# Reading an antibody interface around Asp60 on the head decoration protein

Asp60 is the residue to watch at this site. It sits in an exposed loop of the target, the head decoration protein from Betaproteobacteria, beside a second acid, Asp61, and a run of small alanines (Ala57 to Ala59). Greasy residues flank it: Val53, Leu54 and Leu56 on one side, Ile65 and Pro66 on the other. So a binder here meets charge, exposed backbone and hydrophobic surface all at once.

Every structure and every outcome below is a model's prediction, not a laboratory result.

Target sequence: MHAQIKQEGTYTPDALLAGSADDCLVTRVVIAAGQVQPRGALLGKVTASKKHVLSLAAADDGSQIPDVVLAEDVDATAGDTEAMAYFTGPINAHALTLGAGHSVDSVFAALRANGIYLVK

Starting antibody Fv, heavy then light chain: VH: EVQLVESGGGLVQPGGSLRLSCAASGFDIDDHNIHWVRQAPGKGLEWVASIFDYLGIISYADSVKGRFTISADTSKNTAYLQMNSLRAEDTAVYYCARIATLYSSDGDRTPLLAYWGQGTLVTVSS VL: DIQMTQSPSSLSASVGDRVTITCRASQSISNWLAWYQQKPGKAPKLLIYSDSNLASGVPSRFSGSRSGTDFTLTISSLQPEDFATYYCQQGDYYYPQYTFGQGTKVEIK

A model of the two together, with the target as the first chain:
């Protein structure tokens, strides 16, 4: 077995969650092949493939729009990889990993509209 | 099909104002980075300004900061460049361009100005 | 700001010649460089991205390479349709920096 087994809801609060884990909802996403991203990475969805990658402000494939926050470290160098991501909840802004062109200020309102609440 | 059509160019006196429009089709302008790039007659390309309206990200070249304002109207799917306090050195063909993300053979993503309009001429002359 | 110094400013060559154009970045930009072709009265057209990758539909006679902060566009066998001005551009996804080289006009003898 090459991967750590994780359970939803058993996660110990850390720098990423700004409140209770019960305030966060998760979804399973597919991380596109070649992505290596830490827990807390702000992901966007590629419209054509429906896969997630680190959101870059200058992207044009749909992933320029911030969508979810990665809930676990992912190494997709061997191929597409499923992972859990937060699609709602209070998130510590200091613990986000932002792709190029994004800042806490620039993504703040868009994430709030999606139900992700950045807390300082 | 991605298309960008510039309009609003013309002759204007120094100190005057002009508003350029970039009408987009084939995509939602709010969701993408839109750029203005200009080219003086017989000269090279100069980046002017950019907007990513969805996130409110706006930037200007130092040469136009304080004089030009970029904006977008999502209901018309159109970006604008408001040019005030125009100078002779602002004379150029103004292109509207959109970023496209291209993938290298290694899977890296590279944002580039891949979609261009045909340009609109602005002449600042007394 | 990153500055892109492009050379030569112009060159003349015959059909079939190997043509080399150089662009130097003022600091490291990794492989974040693109090459554009522009013909008179037309908008620029992307040729090369990420320093060496051919854009769709670009002939294989075009190639790009990098050595440190020096980037090179090569046309291995110049064709009549390659008569144009070429620009390098720093393709920095770090907002807001987009910087073009000064351009190289390629003329056919």
């Amino acid at each position: 077995m090459h991967a750590q087994i994780k359970q939803e809801g058993t996660y110990t609060p850390d720098a990423l969650l700004a409140g209770s884990a019960d305030d966060c909802l998760v979804t399973r996403v597919v991380i596109a092949a070649g992505q290596v991203q830490p827990r807390g990475a702000l992901l966007g969805k590629v419209t054509a493939s429906k896969k997630h990658v680190l959101s870059l402000a200058a992207a044009d494939d749909g992933s320029q729009i911030p969508d979810v926050v990665l809930a676990e470290d992912v190494d997709a160098t061997a191929g597409d990889t499923e992972a859990m991501a937060y699609f709602t909840g209070p998130i510590n802004a200091h613990a986000l990993t932002l792709g190029a062109g994004h800042s806490v200020d620039s993504v703040f309102a868009a994430l709030r509209a999606n139900g992700i609440y950045l807390v300082k | 099909e991605v298309q960008l059509v510039e309009s609003g160019g013309g002759l204007v006196q120094p100190g005057g104002s002009l508003r350029l429009s970039c009408a987009a089709s084939g995509f939602d302008i709010d969701d993408h980075n839109i750029h203005w790039v200009r080219q003086a007659p017989g000269k090279g390309l100069e980046w002017v300004a950019s907007i990513f309206d969805y996130l409110g990200i706006i930037s200007y070249a130092d040469s136009v900061k304080g004089r030009f304002t970029i904006s977008a109207d999502t209901s018309k799917n159109t970006a604008y460049l408001q040019m005030n306090s125009l100078r002779a050195e602002d004379t150029a063909v103004y292109y509207c361009a959109r970023i496209a993300t291209l993938y290298s053979s290694d899977g890296d993503r590279t944002p580039l100005l891949a979609y261009w309009g045909q340009g609109t001429l602005v002449t600042v002359s007394s | 700001d990153i500055q892109m110094t492009q050379s030569p400013s112009s060159l003349s060559a015959s059909v079939g010649d190997r043509v080399t154009i150089t662009c130097r970045a003022s600091q490291s930009i990794s492989n974040w460089l693109a090459w554009y072709q522009q013909k008179p009265g037309k908008a620029p057209k992307l040729l090369i991205y990420s320093d060496s990758n051919l854009a769709s539909g670009v002939p294989s006679r075009f190639s790009g390479s990098r050595s440190g902060t020096d980037f090179t566009l090569t046309i291995s066998s110049l064709q009549p349709e390659d008569f144009a001005t070429y620009y390098c551009q720093q393709g920095d996804y770090y907002y807001p920096q987009y910087t073009f080289g000064q351009g190289t006009k390629v003329e056919i003898k």

Binder residues carry H: or L:, and residues without a prefix belong to the target. Numbers run sequentially along each chain, not in an antibody scheme. In the starting model, H:Arg98 forms a salt bridge with Asp60, H:Asn33 hydrogen-bonds to the backbone of Ala57, and H:Phe52 lies against Ala57, Gln64 and Ile65.

## 1. H:P111N / L:Y94E

H:Pro111, in CDR-H3, rested against Ala58. L:Tyr94, in CDR-L3, only grazed Ala100.

Under H:P111N / L:Y94E, binding to the target was predicted to be better, so this variant became the baseline. H:Asn111 kept the Ala58 contact and added a side-chain hydrogen bond to that residue's backbone, while L:Glu94 settled against Ala100. H:His32 also gained a hydrogen bond to Asp60. A likely reason is that asparagine can hydrogen-bond through its side chain and proline cannot, though the two edits were not separated.

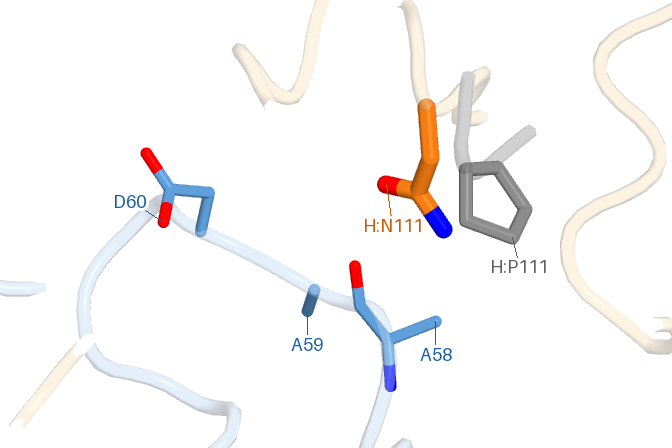
Close-up of H:P111N, with the old side chain in gray, the new one in orange and target residues Ala58, Ala59 and Asp60 in blue. The close-ups each come from a single predicted structure, whose polar contacts are dashed; the description keeps to bonds found in a majority of the models.

## 2. H:F52L / H:L55I

Both positions are in CDR-H2. H:Phe52 covered Ala57, Gln64 and Ile65, and H:Leu55 sat on Pro66.

When H:F52L / H:L55I was introduced, the complex with the target was predicted to be far weaker, and the baseline stayed. The model no longer placed the binder with confidence, so there are no new contacts to read. Leucine is smaller than phenylalanine and lacks its aromatic ring, which may have cost coverage of Ile65. The share owed to H:L55I is unknown.

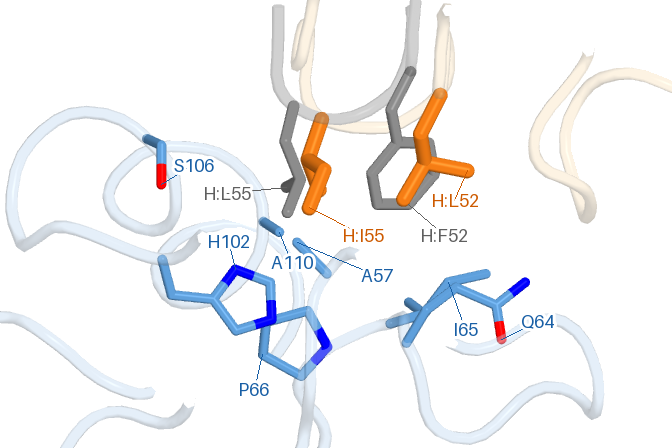
Close-up of H:F52L and H:L55I beside target residues Ala57, Gln64, Ile65 and Pro66.

## 3. H:H32W / H:R98H / H:R109V

H:His32, in CDR-H1, touched and hydrogen-bonded to Asp60. In CDR-H3, H:Arg98 held its salt bridge with Asp60, while H:Arg109 lay along Val53 and Leu56 and hydrogen-bonded to the backbone of Leu54.

The H:H32W / H:R98H / H:R109V variant looked like a much worse binder than the running best in the prediction, and it was dropped. Again no trustworthy placement emerged. Two arginines were lost next to an acidic patch, so weaker charge pairing is a plausible cause, but three edits at once leave the blame shared.

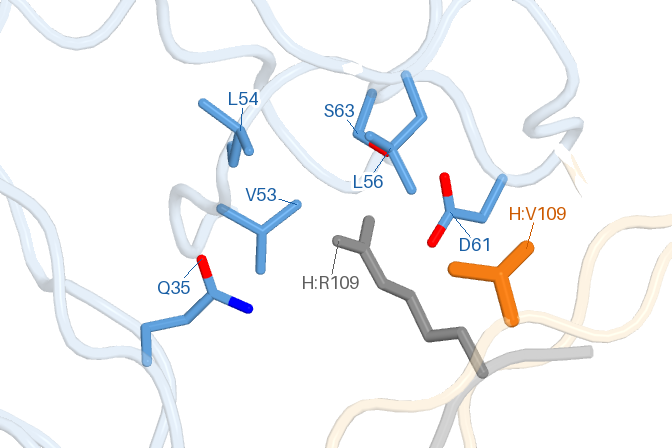
Close-up of H:R109V, laid onto the earlier design's pose, near target residues Val53, Leu54, Leu56 and Ser63.

## 4. H:D31I / H:I99V / L:Y93D

H:Asp31, in CDR-H1, made a hydrogen bond from its own backbone to Gln64. H:Ile99, in CDR-H3, sat against Asp60, and L:Tyr93, in CDR-L3, against Leu56.

For this binder, H:D31I / H:I99V / L:Y93D was predicted to help binding, and all three edits were carried forward. H:Ile31 kept the backbone hydrogen bond and added contact with Ile65. H:Val99 still met Asp60, while L:Asp93 made only faint contact with the target. The clearest candidate for the gain is the greasy match between H:Ile31 and Ile65, though nothing here isolates it.

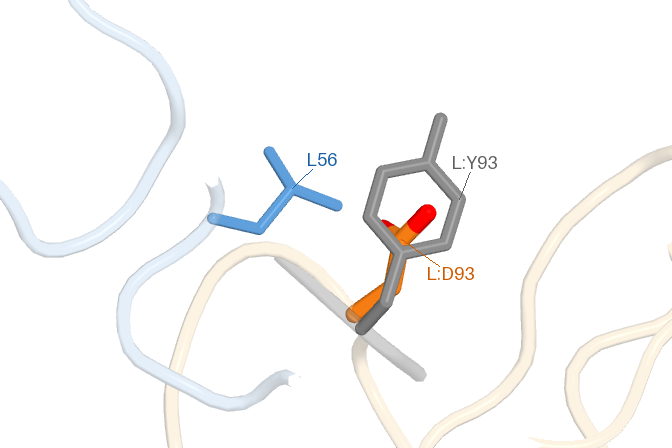
Close-up of L:Y93D near target residue Leu56.

## 5. H:N33K / H:Y103H

H:Asn33, in CDR-H1, hydrogen-bonded through its side chain to the backbone of Ala57. H:Tyr103, in CDR-H3, hydrogen-bonded to Asp61.

Under H:N33K / H:Y103H, binding to the target was predicted to be far worse, and the baseline held. The model gave no dependable pose. Lysine is longer than asparagine and charged, so it may not fit where H:Asn33 met the alanine loop. The nearby acids evidently did not make up for that, and the effect of H:Y103H cannot be told apart.

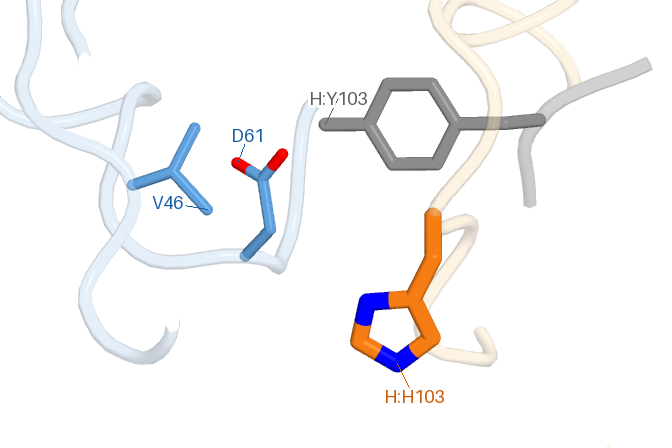
Close-up of H:Y103H, laid onto the earlier design's pose, near target residues Val46 and Asp61.

## 6. H:L113F / L:P96L

Neither H:Leu113, in CDR-H3, nor L:Pro96, in CDR-L3, had a lasting contact with the target.

When H:L113F / L:P96L was introduced, the complex with the target was predicted to be tighter, and this variant became the baseline. L:Leu96 now reached Ala58 and Gly101, while H:Phe113 still touched nothing on the target. The added hydrophobic contact from L:Leu96 probably contributed, but an indirect effect of H:Phe113 can't be excluded.

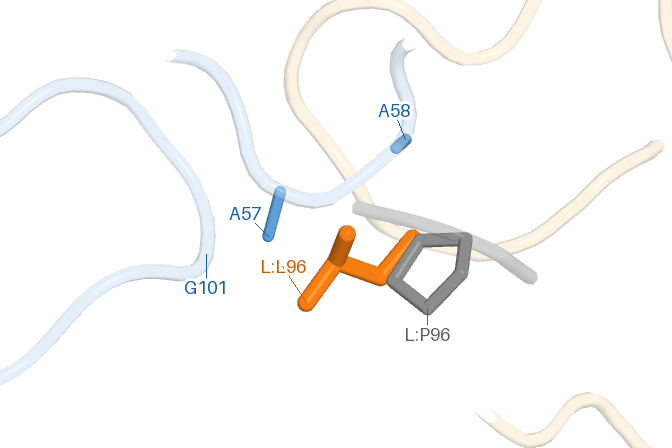
Close-up of L:P96L near target residues Ala57, Ala58 and Gly101.

## 7. H:Y54K / L:G91N / L:Q97R

H:Tyr54, in CDR-H2, lay against Ile65 and Ala110. L:Gly91 and L:Gln97, both in CDR-L3, had no steady contact with the target.

The H:Y54K / L:G91N / L:Q97R variant looked like neither a better nor a worse binder than the running best in the prediction, so the baseline stayed. H:Lys54 kept only a trace of contact with Ile65, and the light-chain residues still missed the target. H:Leu55 picked up Ser106, which may have offset the lost tyrosine contact.

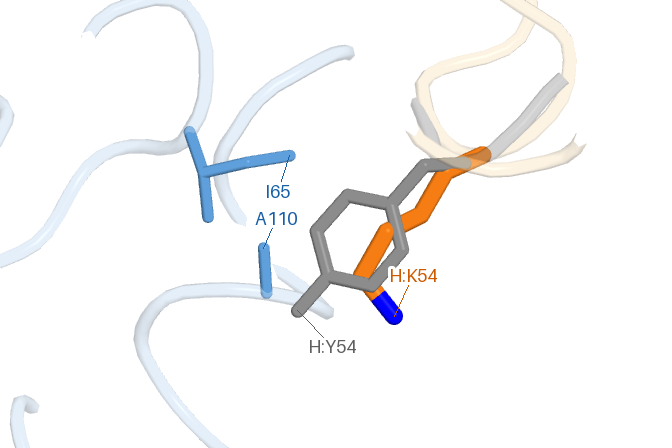
Close-up of H:Y54K near target residues Ile65 and Ala110.

## 8. H:D106S / H:R109Y

Both residues are in CDR-H3. H:Asp106 only brushed Gly34, while H:Arg109 spanned Val53 and Leu56 and hydrogen-bonded to the backbone of Leu54.

For this binder, H:D106S / H:R109Y was predicted to hinder binding, and the baseline stayed. H:Tyr109 kept Leu56 but lost Val53 and the Leu54 hydrogen bond. H:Tyr103 also swapped its hydrogen bond with Asp61 for one with Ser63. Tyrosine lacks arginine's positive charge, which may matter this close to two acids.

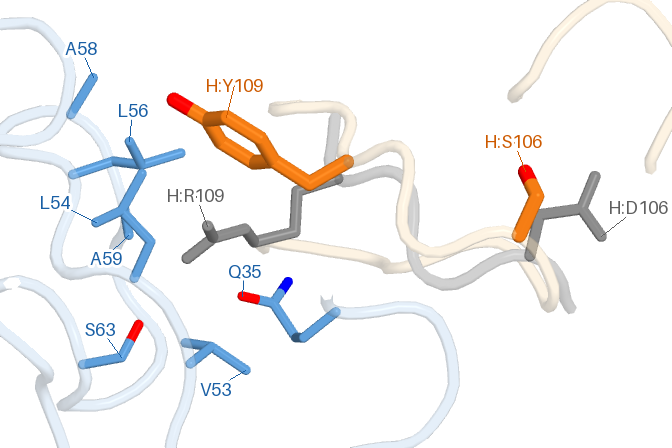
Close-up of H:D106S and H:R109Y near target residues Val53, Leu54, Leu56 and Ser63.

## 9. H:L55G / L:Y98M

H:Leu55, in CDR-H2, rested on Pro66, and L:Tyr98, in CDR-L3, just reached Ala58.

Under H:L55G / L:Y98M, binding to the target was predicted to be far worse, and the variant was set aside. The model could not settle on a pose. Glycine has no side chain to offer Pro66, a probable part of the loss, with L:Y98M as an untested partner.

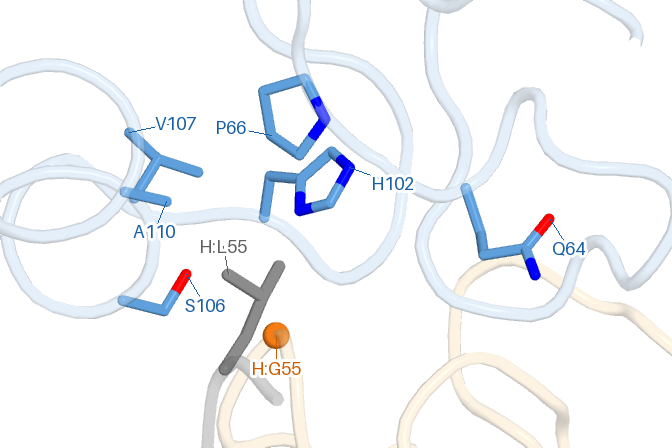
Close-up of H:L55G, laid onto the earlier design's pose, near target residues Pro66, His102 and Ser106.

## 10. H:D106G / H:R109H

The same two CDR-H3 positions changed again: H:Asp106, with its slight touch on Gly34, and H:Arg109, with its contacts to Val53, Leu54 and Leu56.

When H:D106G / H:R109H was introduced, the complex with the target was predicted to be far weaker, and the baseline stayed. H:His109 kept only Leu56, and H:Gly106 still brushed Gly34. Histidine is shorter than arginine and mostly uncharged at neutral pH, which fits the direction of the result. The contacts alone don't explain its size.

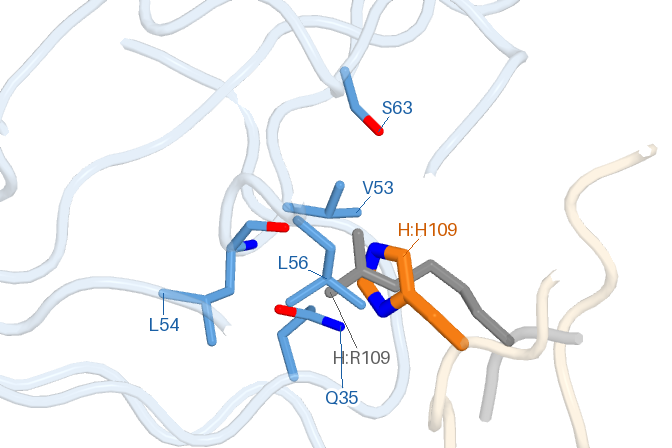
Close-up of H:R109H near target residues Val53, Leu54, Leu56 and Ser63.

## 11. H:N33G / H:F52Y

H:Asn33 now hydrogen-bonded to the backbones of both Ala57 and Ala59. H:Phe52 covered Gln64 and Ile65.

The H:N33G / H:F52Y variant looked like a far worse binder than the running best in the prediction, and it was rejected. H:Gly33 had no steady contact, and H:Tyr52 moved to Ala58, leaving Ile65. Contacts from H:Val99 to Asp60 and from H:Asn111 to the Ala58 backbone also went. Glycine has no side chain to hydrogen-bond with, a likely part of the loss.

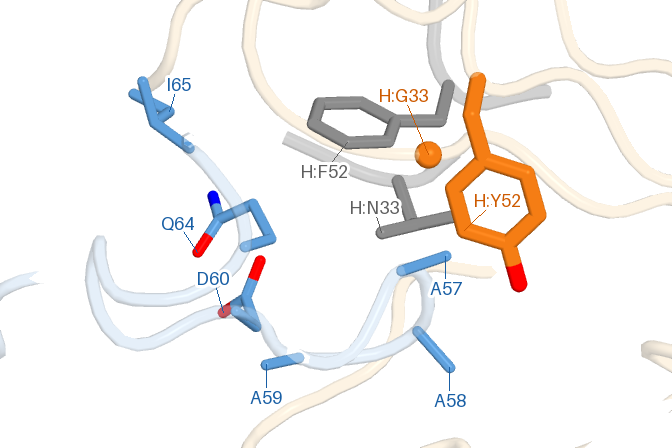
Close-up of H:N33G and H:F52Y near target residues Ala57, Ala58, Ala59 and Ile65.

## 12. H:N33M / H:N111E / L:A55L

H:Asn33 held the Ala57 and Ala59 backbones, and H:Asn111 held that of Ala58. L:Ala55, in CDR-L2, had no steady contact.

For this binder, H:N33M / H:N111E / L:A55L was predicted to hinder binding, and the baseline stayed. H:Met33 lay on Ala57 and Ala58, and H:Glu111 on Ala59, but the hydrogen bonds from both positions were gone. Methionine's greasy side chain is a poor substitute for asparagine's polar one beside exposed backbone, which may explain part of the drop.

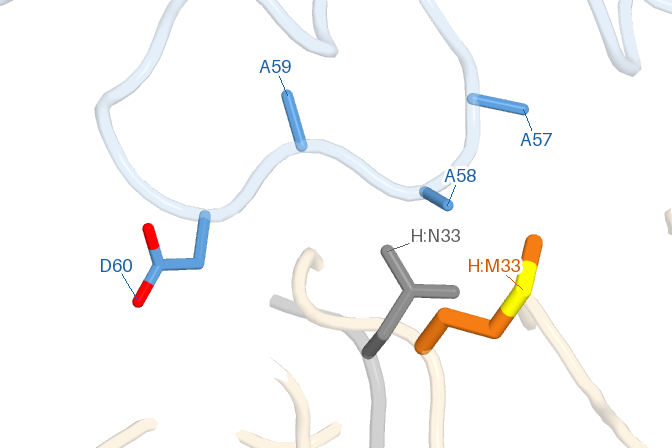
Close-up of H:N33M near target residues Ala57, Ala58, Ala59 and Asp60.

## 13. H:I57A / H:N111W

H:Ile57, in CDR-H2, sat on Ser106, and H:Asn111 touched Ala58 and hydrogen-bonded to its backbone.

Under H:I57A / H:N111W, binding to the target was predicted to be far worse, so nothing was carried forward. No reliable pose came back. Tryptophan is much bulkier than asparagine and may crowd the loop at Ala58, while alanine offers less surface to Ser106. The two effects cannot be separated.

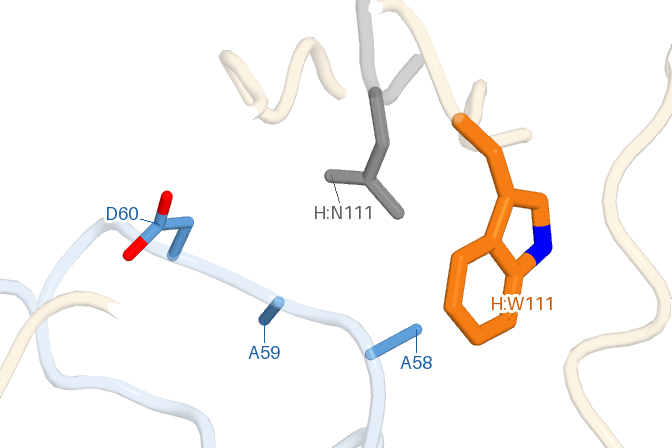
Close-up of H:N111W near target residues Ala58, Ala59 and Asp60.

## 14. H:N33M / H:Y54K

H:Asn33 again held the Ala57 and Ala59 backbones, and H:Tyr54 lay on Ile65 and Ala110.

When H:N33M / H:Y54K was introduced, the complex with the target was predicted to be weaker, and the baseline stayed. H:Met33 touched Ala57 and Ala58 without the hydrogen bonds, and H:Lys54 barely met Ile65. H:Y54K had been neutral alongside two light-chain edits in variant 7, so H:N33M is the likelier culprit, again through lost polar contact.

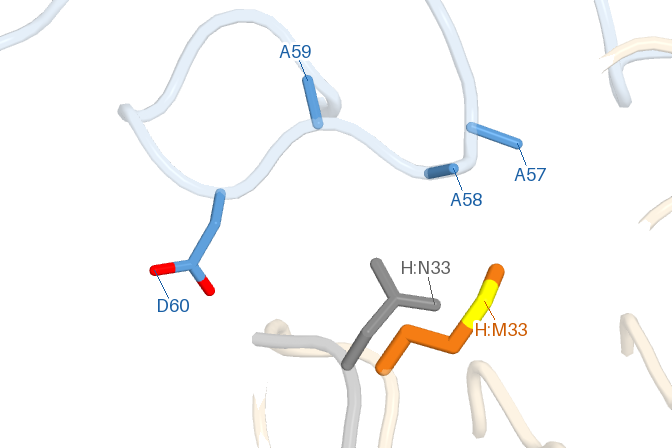
Close-up of H:N33M near target residues Ala57, Ala58, Ala59 and Asp60.

## The best design and what this target wants

The best design overall was the baseline set in variant 6, predicted to be a far better binder than the start. It combines H:D31I, H:I99V, H:P111N, H:L113F, L:Y93D, L:Y94E and L:P96L.

Final antibody Fv, heavy then light chain: VH: EVQLVESGGGLVQPGGSLRLSCAASGFDIDIHNIHWVRQAPGKGLEWVASIFDYLGIISYADSVKGRFTISADTSKNTAYLQMNSLRAEDTAVYYCARVATLYSSDGDRTNLFAYWGQGTLVTVSS VL: DIQMTQSPSSLSASVGDRVTITCRASQSISNWLAWYQQKPGKAPKLLIYSDSNLASGVPSRFSGSRSGTDFTLTISSLQPEDFATYYCQQGDDEYLQYTFGQGTKVEIK

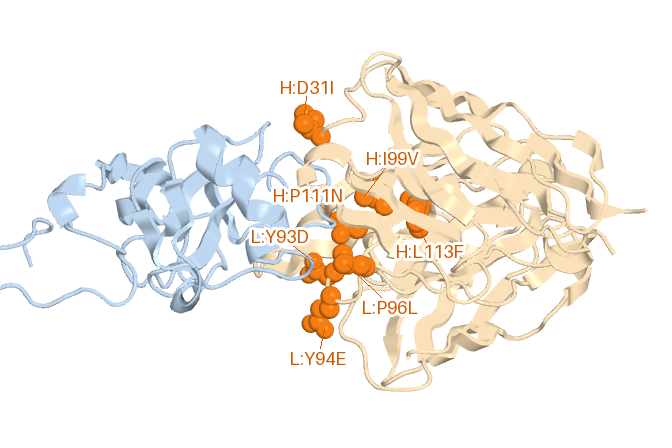
The whole final complex, with the target in pale blue, the binder in pale orange and the side chains that differ from the start as orange spheres.

The predictions favor a binder that answers each part of the site in kind. For the acids, they favor keeping H:Arg98 on Asp60 and H:Tyr103 on Asp61, though each was changed only alongside other edits. H:Arg109 has firmer support: valine, tyrosine and histidine all accompanied losses, so a long, charged side chain that also covers Val53 and Leu56 looks preferable.

Along the alanine loop, a compact polar side chain is favored at H:33, where lysine, glycine and methionine all came with losses. Asparagine also looks suitable at H:111, where glutamate and tryptophan fared worse in combination.

Around Ile65 and Pro66, the predictions favor hydrophobic side chains: isoleucine at H:31, phenylalanine at H:52 and leucine at H:55. H:54 seems more forgiving. On the light chain, L:Leu96 is a reasonable choice against Ala58 and Gly101. What to avoid, on this evidence, is trimming H:55, swapping the aromatic ring at H:52, or giving up the hydrogen bonds to the alanine loop for greasy contact alone.